Designing a Helical Minibinder for a Clostridium LexA Family Protein

The site on this LexA family protein from Clostridium posed a problem of polar recognition. Its helices and loops presented mostly charged and hydrogen-bonding side chains, with few hydrophobic ones. Such groups are well served by water, so a binder has to replace that water with partners of suitable charge, shape and reach.

The target sequence, possibly a single domain of the protein, was: MTEKERRVYDEIKKYIKVNKIPPTVRELKNILGYRSTSTVHRMLNNLNQEGYISKRDNSPRSISIKESIYEKEMV

The starting binder, 94 residues long, was: GREASVRILEGIMEDLEGVEADLKELVEALPPGSPARREAELNLADLRADMAQLRKEIAELGSDAQFRDAYRTHMSVLNYSRALARAARRILEQ

Predicted structure:
């Protein structure tokens, strides 16, 4: 996870903790200060491919943090 | 090759142009001053910025890695913008 990807990841976690729903892509763009939502999509796809989040592109509030169910159950 | 990759990304641009037209129509149809119309206006502005970014990435395309990254990114843009247009249409049709 790059430093920029970690910042996105931490902001998603904070947003869900405070608001109890996941952020939209535009909300993340504005919070993070990016000029386009394509930059947010790129970061979300990287986080998703690396296993830190899940998302569905066809659902605007579908981001979820992947807590490793296996790690939780094994501990 | 590069030529086939450009053709694929240009196909995404054409689909994005279709969503842009849909969002523009929805903005015009939604009640002036409504939260739904403001949301559609913001979504349209975001889509237009994303289309400009794809246009730049097509012009600068030079590697398979760049192609795969652009394809994945802008397919997400496309799918997300389609979902936003559908949500706006559901509100309009209520």
């Amino acid at each position: 996870m790059t430093e920029k990807e970690r910042r996105v990841y931490d902001e998603i976690k904070k947003y869900i903790k405070v608001n109890k729903i996941p952020p939209t892509v535009r909300e993340l763009k504005n919070i993070l200060g990016y000029r386009s939502t394509s930059t947010v999509h790129r970061m979300l796809n990287n986080l998703n491919q690396e296993g830190y989040i899940s998302k569905r592109d066809n659902s605007p509030r579908s981001i979820s943090i992947k807590e490793s169910i296996y790690e939780k159950e094994m501990v | 090759g590069r030529e086939a990759s450009v053709r694929i990304l240009e196909g995404i641009m054409e689909d994005l142009e279709g969503v842009e037209a849909d969002l523009k129509e929805l903005v015009e149809a939604l009640p002036p001053g409504s939260p739904a119309r403001r949301e559609a206006e913001l979504n349209l502005a975001d889509l237009r910025a994303d289309m400009a970014q794809l246009r730049k990435e097509i012009a600068e395309l030079g590697s398979d890695a760049q192609f795969r990254d652009a394809y994945r990114t802008h397919m997400s843009v496309l799918n997300y913008s389609r979902a936003l247009a559908r949500a706006a249409r559901r509100i309009l049709e209520q």

All structures and binding outcomes here were computed predictions, not experimental measurements. In the starting model, the binder's second helix faced target residues including Arg26, Lys29, Thr37 and Ser38, while its third ran past His41, Arg42, Asn45 and the loop from Asp57 to Pro60. Each round made one mutation in the incumbent, the best design up to that point, and compared the two.

1. Binder Asn43, in the second helix, was mutated to Ser. The asparagine had formed a hydrogen bond with target Arg26. The mutation rendered the binder more potent in predicted binding, and the variant became the incumbent. Serine kept the hydrogen bond, so the contact alone did not explain the gain. A shorter side chain may have satisfied the arginine with less crowding.

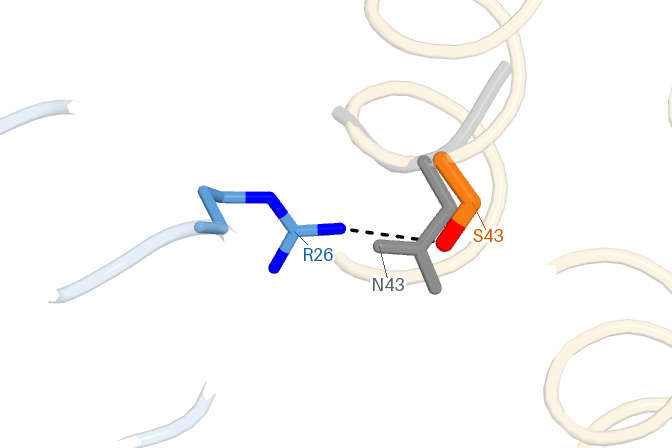
Asn43 to Ser beside target Arg26, with the old side chain in gray, the new one in orange and the target in blue. In every panel, a dashed line is a polar contact in that particular model; some don't hold up in repeat predictions, and the text doesn't count them.

2. Binder Tyr80, in the third helix, was changed to Ser. In the incumbent, the tyrosine lay against target Val25, His41 and Pro60 and formed hydrogen bonds with the backbone of Val25 and Pro60. Predicted affinity after the mutation was reduced, and Tyr80 stayed. Serine only grazed His41 and Asp57. It retained a hydroxyl group, but presumably lacked the reach and surface that the ring had provided.

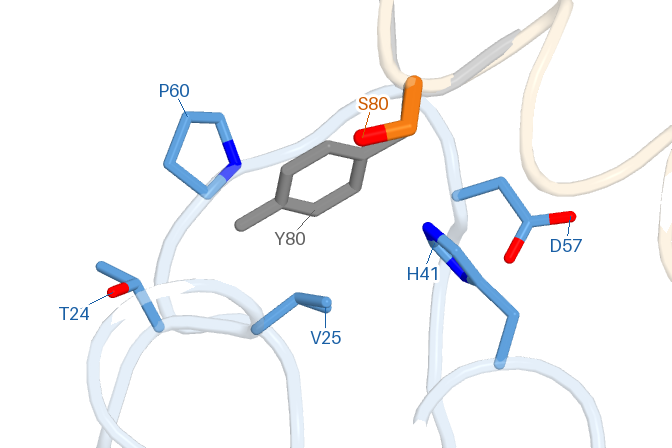
Tyr80 to Ser, with target Thr24, Val25, His41, Asp57 and Pro60.

3. Binder Ala83, which rested against target Asn58 from the third helix, was mutated to Gly. The takeaway was that predicted binding deteriorated sharply, and the alanine was kept. Glycine made no lasting contact, and binder Tyr80 lost its hydrogen bond to the target's Pro60 backbone. Removing the methyl group probably cost a close fit, and glycine's flexibility may also have loosened the helix.

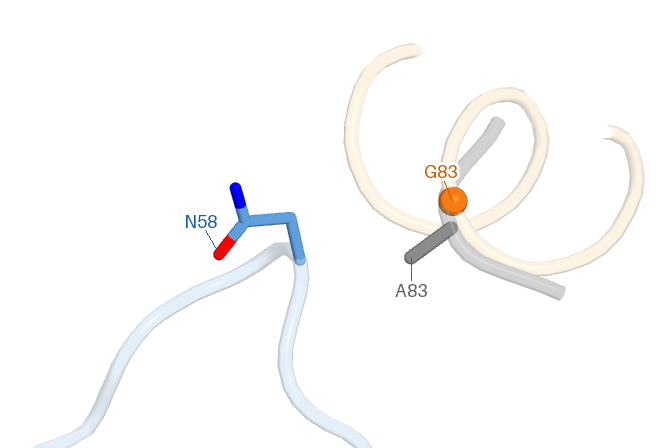
Ala83 to Gly, with target Asn58.

4. Binder Tyr80 was next changed to Trp, replacing the ring that met target Val25, His41 and Pro60. This rendered the binder far less potent in the model, and the mutation was discarded. Tryptophan touched those same residues and also Asp57 and Ser59, but the backbone hydrogen bonds disappeared. Broader contact apparently could not make up for a well-placed hydroxyl.

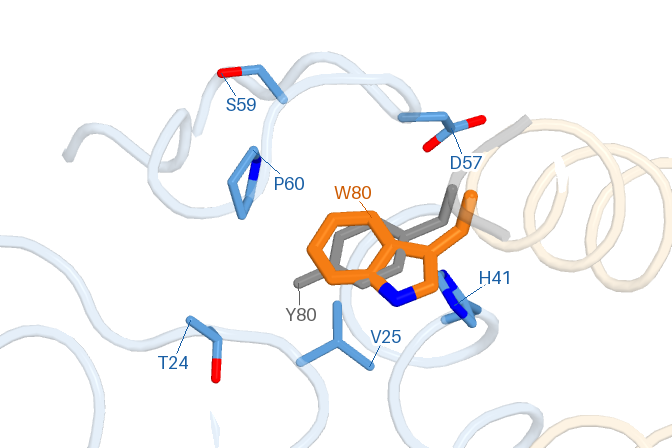
Tyr80 to Trp, with target Thr24, Val25, His41, Asp57, Ser59 and Pro60.

5. Binder Tyr80 was mutated to Ile, putting an aliphatic group where the phenol had packed and bonded to the target backbone. Computed affinity was greatly reduced, and tyrosine remained. Isoleucine lay against target Asp57 and Pro60, and its main chain bonded to that of Asp57, but Val25 and His41 were no longer engaged. Together, the three substitutions suggested that this position needed both a ring and a hydroxyl at its tip.

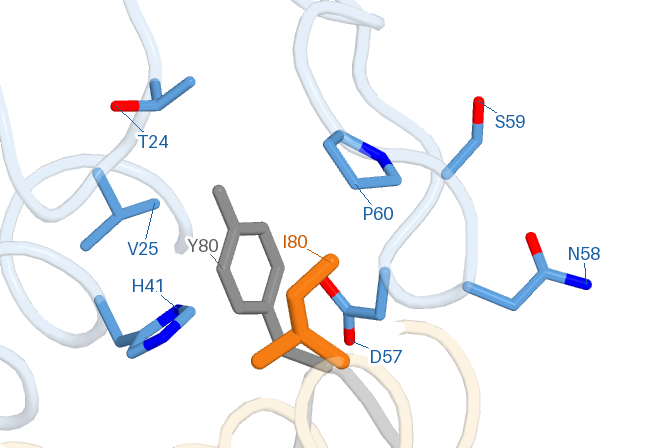
Tyr80 to Ile, with target Thr24, Val25, His41 and the stretch from Asp57 to Pro60.

6. Binder Asp69, in the third helix, was changed to Met. The aspartate had leaned on target Arg42 and formed a salt bridge with it. Here the takeaway was that modelled binding deteriorated, so Asp69 stayed. Methionine still touched the arginine but could not pair with its charge. Binder Glu57 also lost its salt bridge to Arg42, and Tyr80 its bond to target Pro60. The aspartate may have held Arg42 in position for the glutamate.

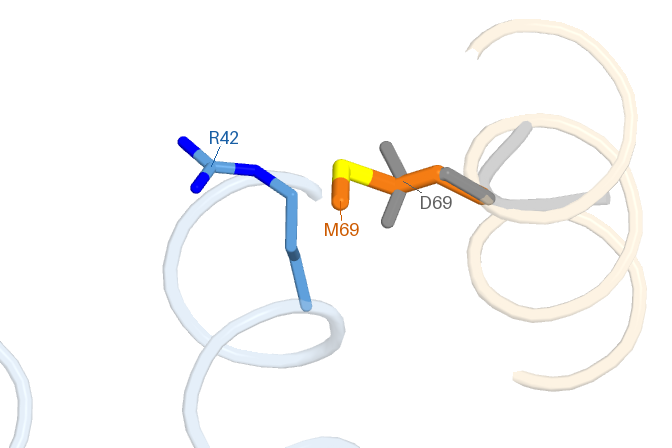
Asp69 to Met, with target Arg42.

7. Binder Glu39, a salt-bridge partner of target Arg26 in the second helix, was mutated to Arg. The mutation was predicted to render the binder much less potent and was not kept. The variant could not be placed reliably on the target, so its contacts were unknown. Repulsion was a plausible cause, since a positive charge had replaced the negative one that faced Arg26.

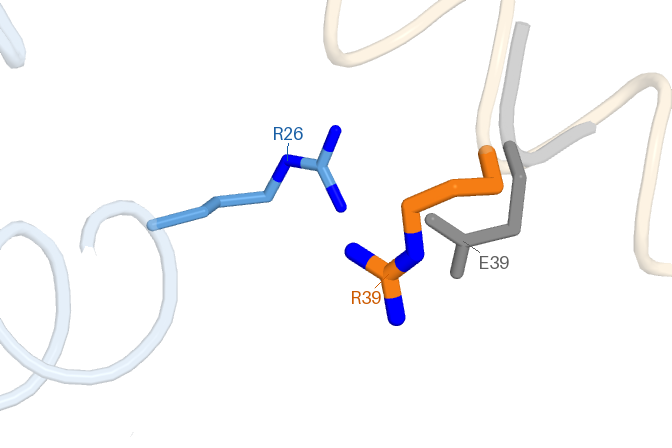
Glu39 to Arg near target Arg26, with the variant laid onto the earlier design's pose.

8. Binder Ala70, in the third helix, was changed to Gln. The alanine had just brushed target Arg42. Predicted affinity was essentially unchanged, and the incumbent stood. Glutamine found no consistent partner on the target. The position probably lay at the rim of the interface, where a longer polar side chain could remain in water.

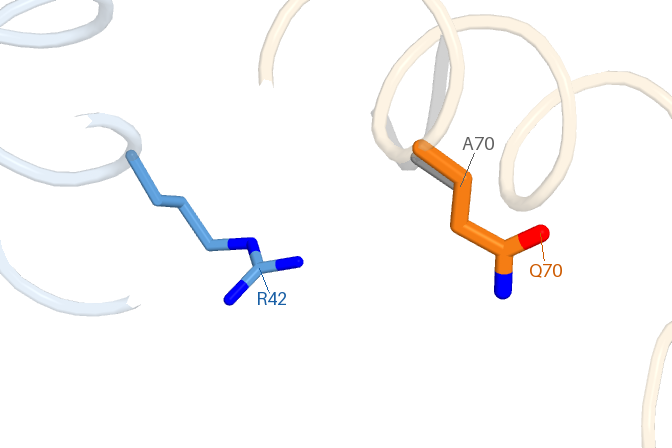
Ala70 to Gln, with target Arg42.

9. Binder Arg86, farther along the third helix and in only marginal contact with target Asn58, was mutated to Gln. The computed takeaway was that binding deteriorated, and Arg86 was retained. Glutamine made no persistent contact, and binder Tyr80 again lost its bond to the target's Pro60 backbone. The arginine's own faint contact hardly explained the result, which may have reflected an indirect effect on how the helix sat.

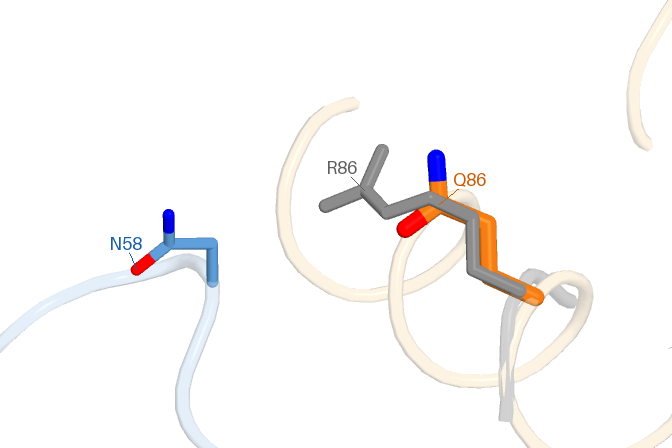
Arg86 to Gln, with target Asn58.

10. Binder Leu42, which lay against target Arg26 from the second helix, was changed to Ile. This rendered the binder far less potent in the prediction, and leucine stayed. Isoleucine still lay against Arg26, so the contacts offered no explanation. Its branch sits closer to the backbone than leucine's, which may have spoiled the fit or strained the helix.

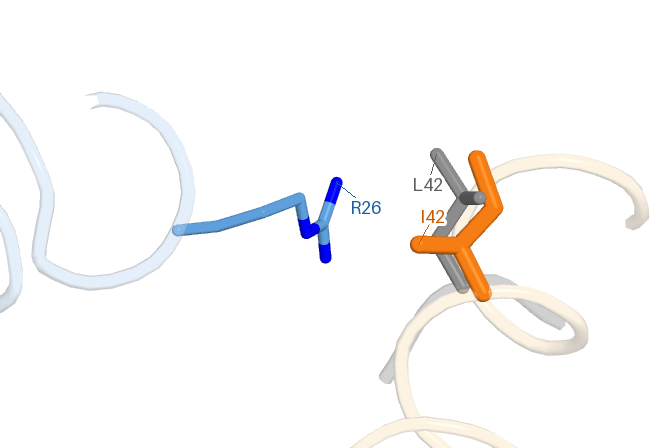
Leu42 to Ile, with target Arg26.

11. Binder Val77, in the third helix, was mutated to Ser. The valine had nestled against target Ser38 and His41. Modelled affinity was strongly reduced, and the variant was dropped. Serine kept only a glancing contact with His41, and a new hydrogen bond between binder Asp50 and target Ser36 did not compensate. Although its neighbours were polar, this position seemed to need nonpolar bulk to fill the space beside them.

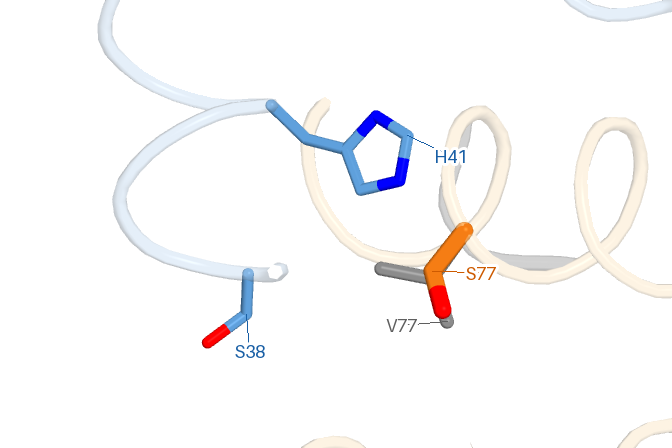
Val77 to Ser, with target Ser38 and His41.

12. Binder Ala49, in the second helix, was changed to Val. The alanine had scarcely reached the target's loop residues Arg35 and Ser36. The takeaway was that predicted binding improved, and this variant, carrying both Ser43 and Val49, became the incumbent. Valine made firm contact with both loop residues. Its added methyl groups probably closed a gap that alanine had been too small to fill.

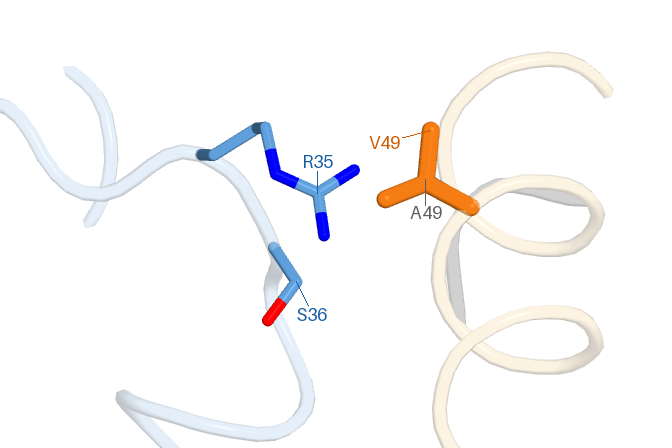
Ala49 to Val, with target Arg35 and Ser36.

13. Binder Ser43, hydrogen-bonded to target Arg26, was mutated to Arg. The model rated the resulting binder far less potent, and serine was kept. The new arginine bonded to target Thr37 instead. On the third helix, binder Asn79 lost contact with target Asp57, and Tyr80 lost its bonds to the backbone of Val25 and Pro60. A long, positive side chain beside Arg26 may have shifted the whole binder, consistent with the earlier preference for a small, neutral one.

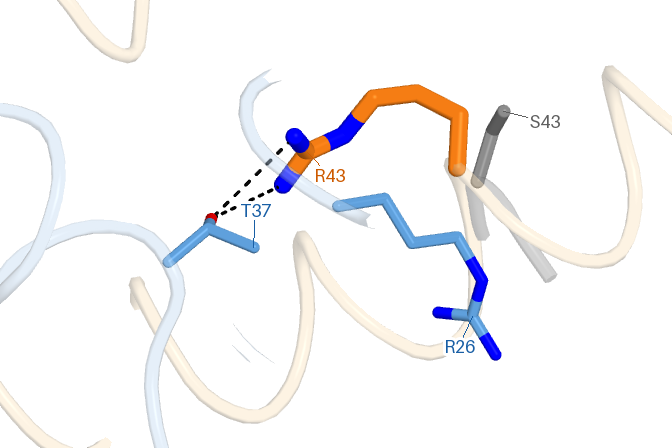
Ser43 to Arg, with target Arg26 and Thr37.

14. Binder Leu42 was changed to Glu, placing an acid where the leucine had rested on target Arg26. Predicted affinity was greatly reduced, and Leu42 remained. Glutamate formed neither a salt bridge nor any other stable contact with the target. Taken with the isoleucine result, this suggested that leucine's particular nonpolar shape mattered, and that an opposite charge near an arginine was not enough.

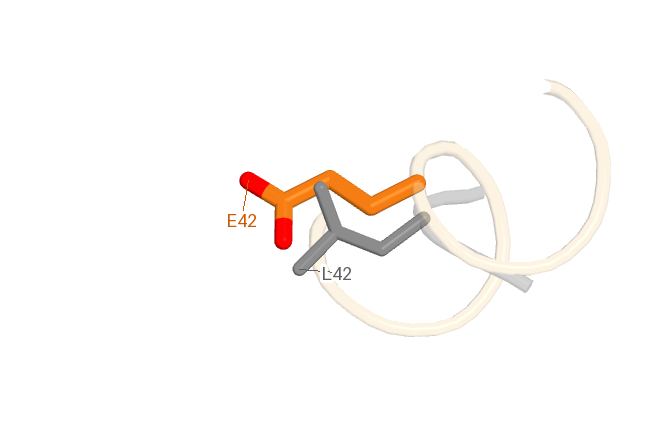
Leu42 to Glu, with the old binder laid onto the new pose and no target residue close enough to be drawn.

15. Binder Ala70, which had no regular contact with the target in this incumbent, was mutated to Ser. The takeaway was that computed binding held about steady, and the alanine stayed. Serine merely skimmed target Arg42. As with glutamine, the position appeared too peripheral for the change to matter.

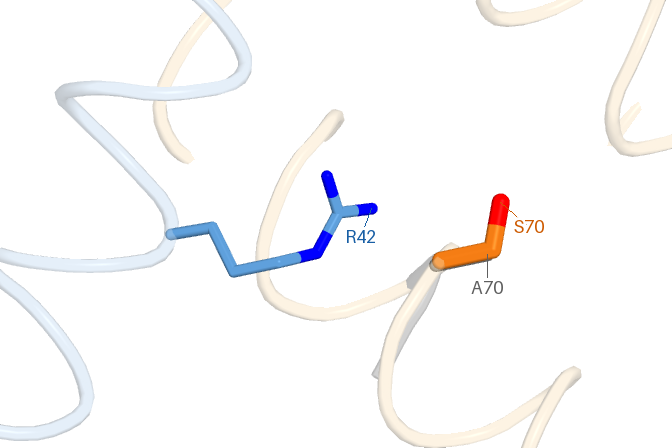
Ala70 to Ser, with target Arg42.

16. Binder Thr73, seated against target Ser38 and Arg42 from the third helix, was changed to Arg. The mutation rendered the binder much less potent by prediction and was set aside. The model found no dependable arrangement for the complex, so no new contacts could be assigned. Arginine may have been too large for the space, and its charge could have repelled Arg42.

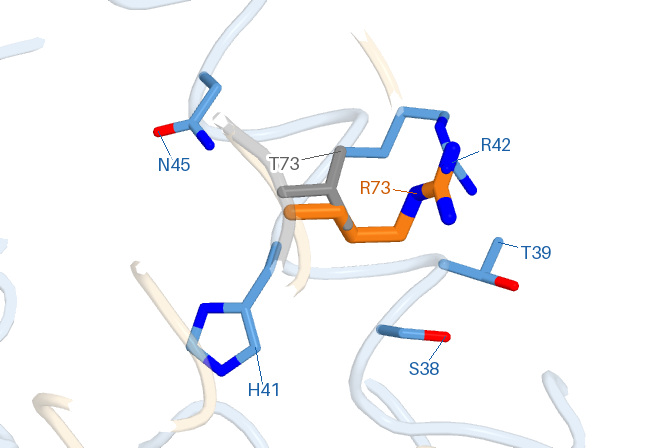
Thr73 to Arg, with the variant laid onto the earlier design's pose near target Ser38, Thr39, His41, Arg42 and Asn45.

The best design overall was the incumbent from round 12, carrying Asn43 to Ser and Ala49 to Val. It was predicted to bind far better than the starting design, with a confidently modelled interface.

Its sequence was: GREASVRILEGIMEDLEGVEADLKELVEALPPGSPARREAELSLADLRVDMAQLRKEIAELGSDAQFRDAYRTHMSVLNYSRALARAARRILEQ

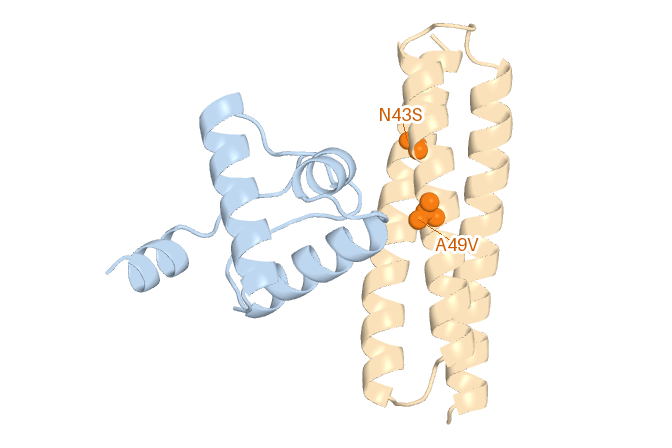
The final complex, with the target in pale blue, the binder in pale orange and the side chains that differ from the start as orange spheres.

The predictions favored a binder that met the target's arginines with acids and fitted the surrounding surface closely. Around target Arg26, they favored binder Glu39 for charge, Leu42 for shape and a small hydrogen-bonding Ser43. At target Arg42, they favored binder Asp69, with Glu57 sharing the pairing and a compact Thr73 alongside. Nonpolar side chains of suitable size were preferred at binder Val49 against target Arg35 and Ser36, Val77 against Ser38 and His41, and Ala83 against Asn58. Binder Tyr80, combining ring packing with backbone hydrogen bonds, outperformed every replacement tried. Binder Asp46, Asp50, Arg72 and Ser76 supplied further polar contacts but went untested, while Arg86 was favored for unclear reasons and position 70 tolerated both polar substitutions.

The predictions disfavored placing arginine at binder positions 39, 43 or 73, close to the target's own positive charges. They also argued against removing the acid at 69, shrinking the side chains at 77 or 83, and replacing Leu42 or Tyr80, even with residues of similar chemistry.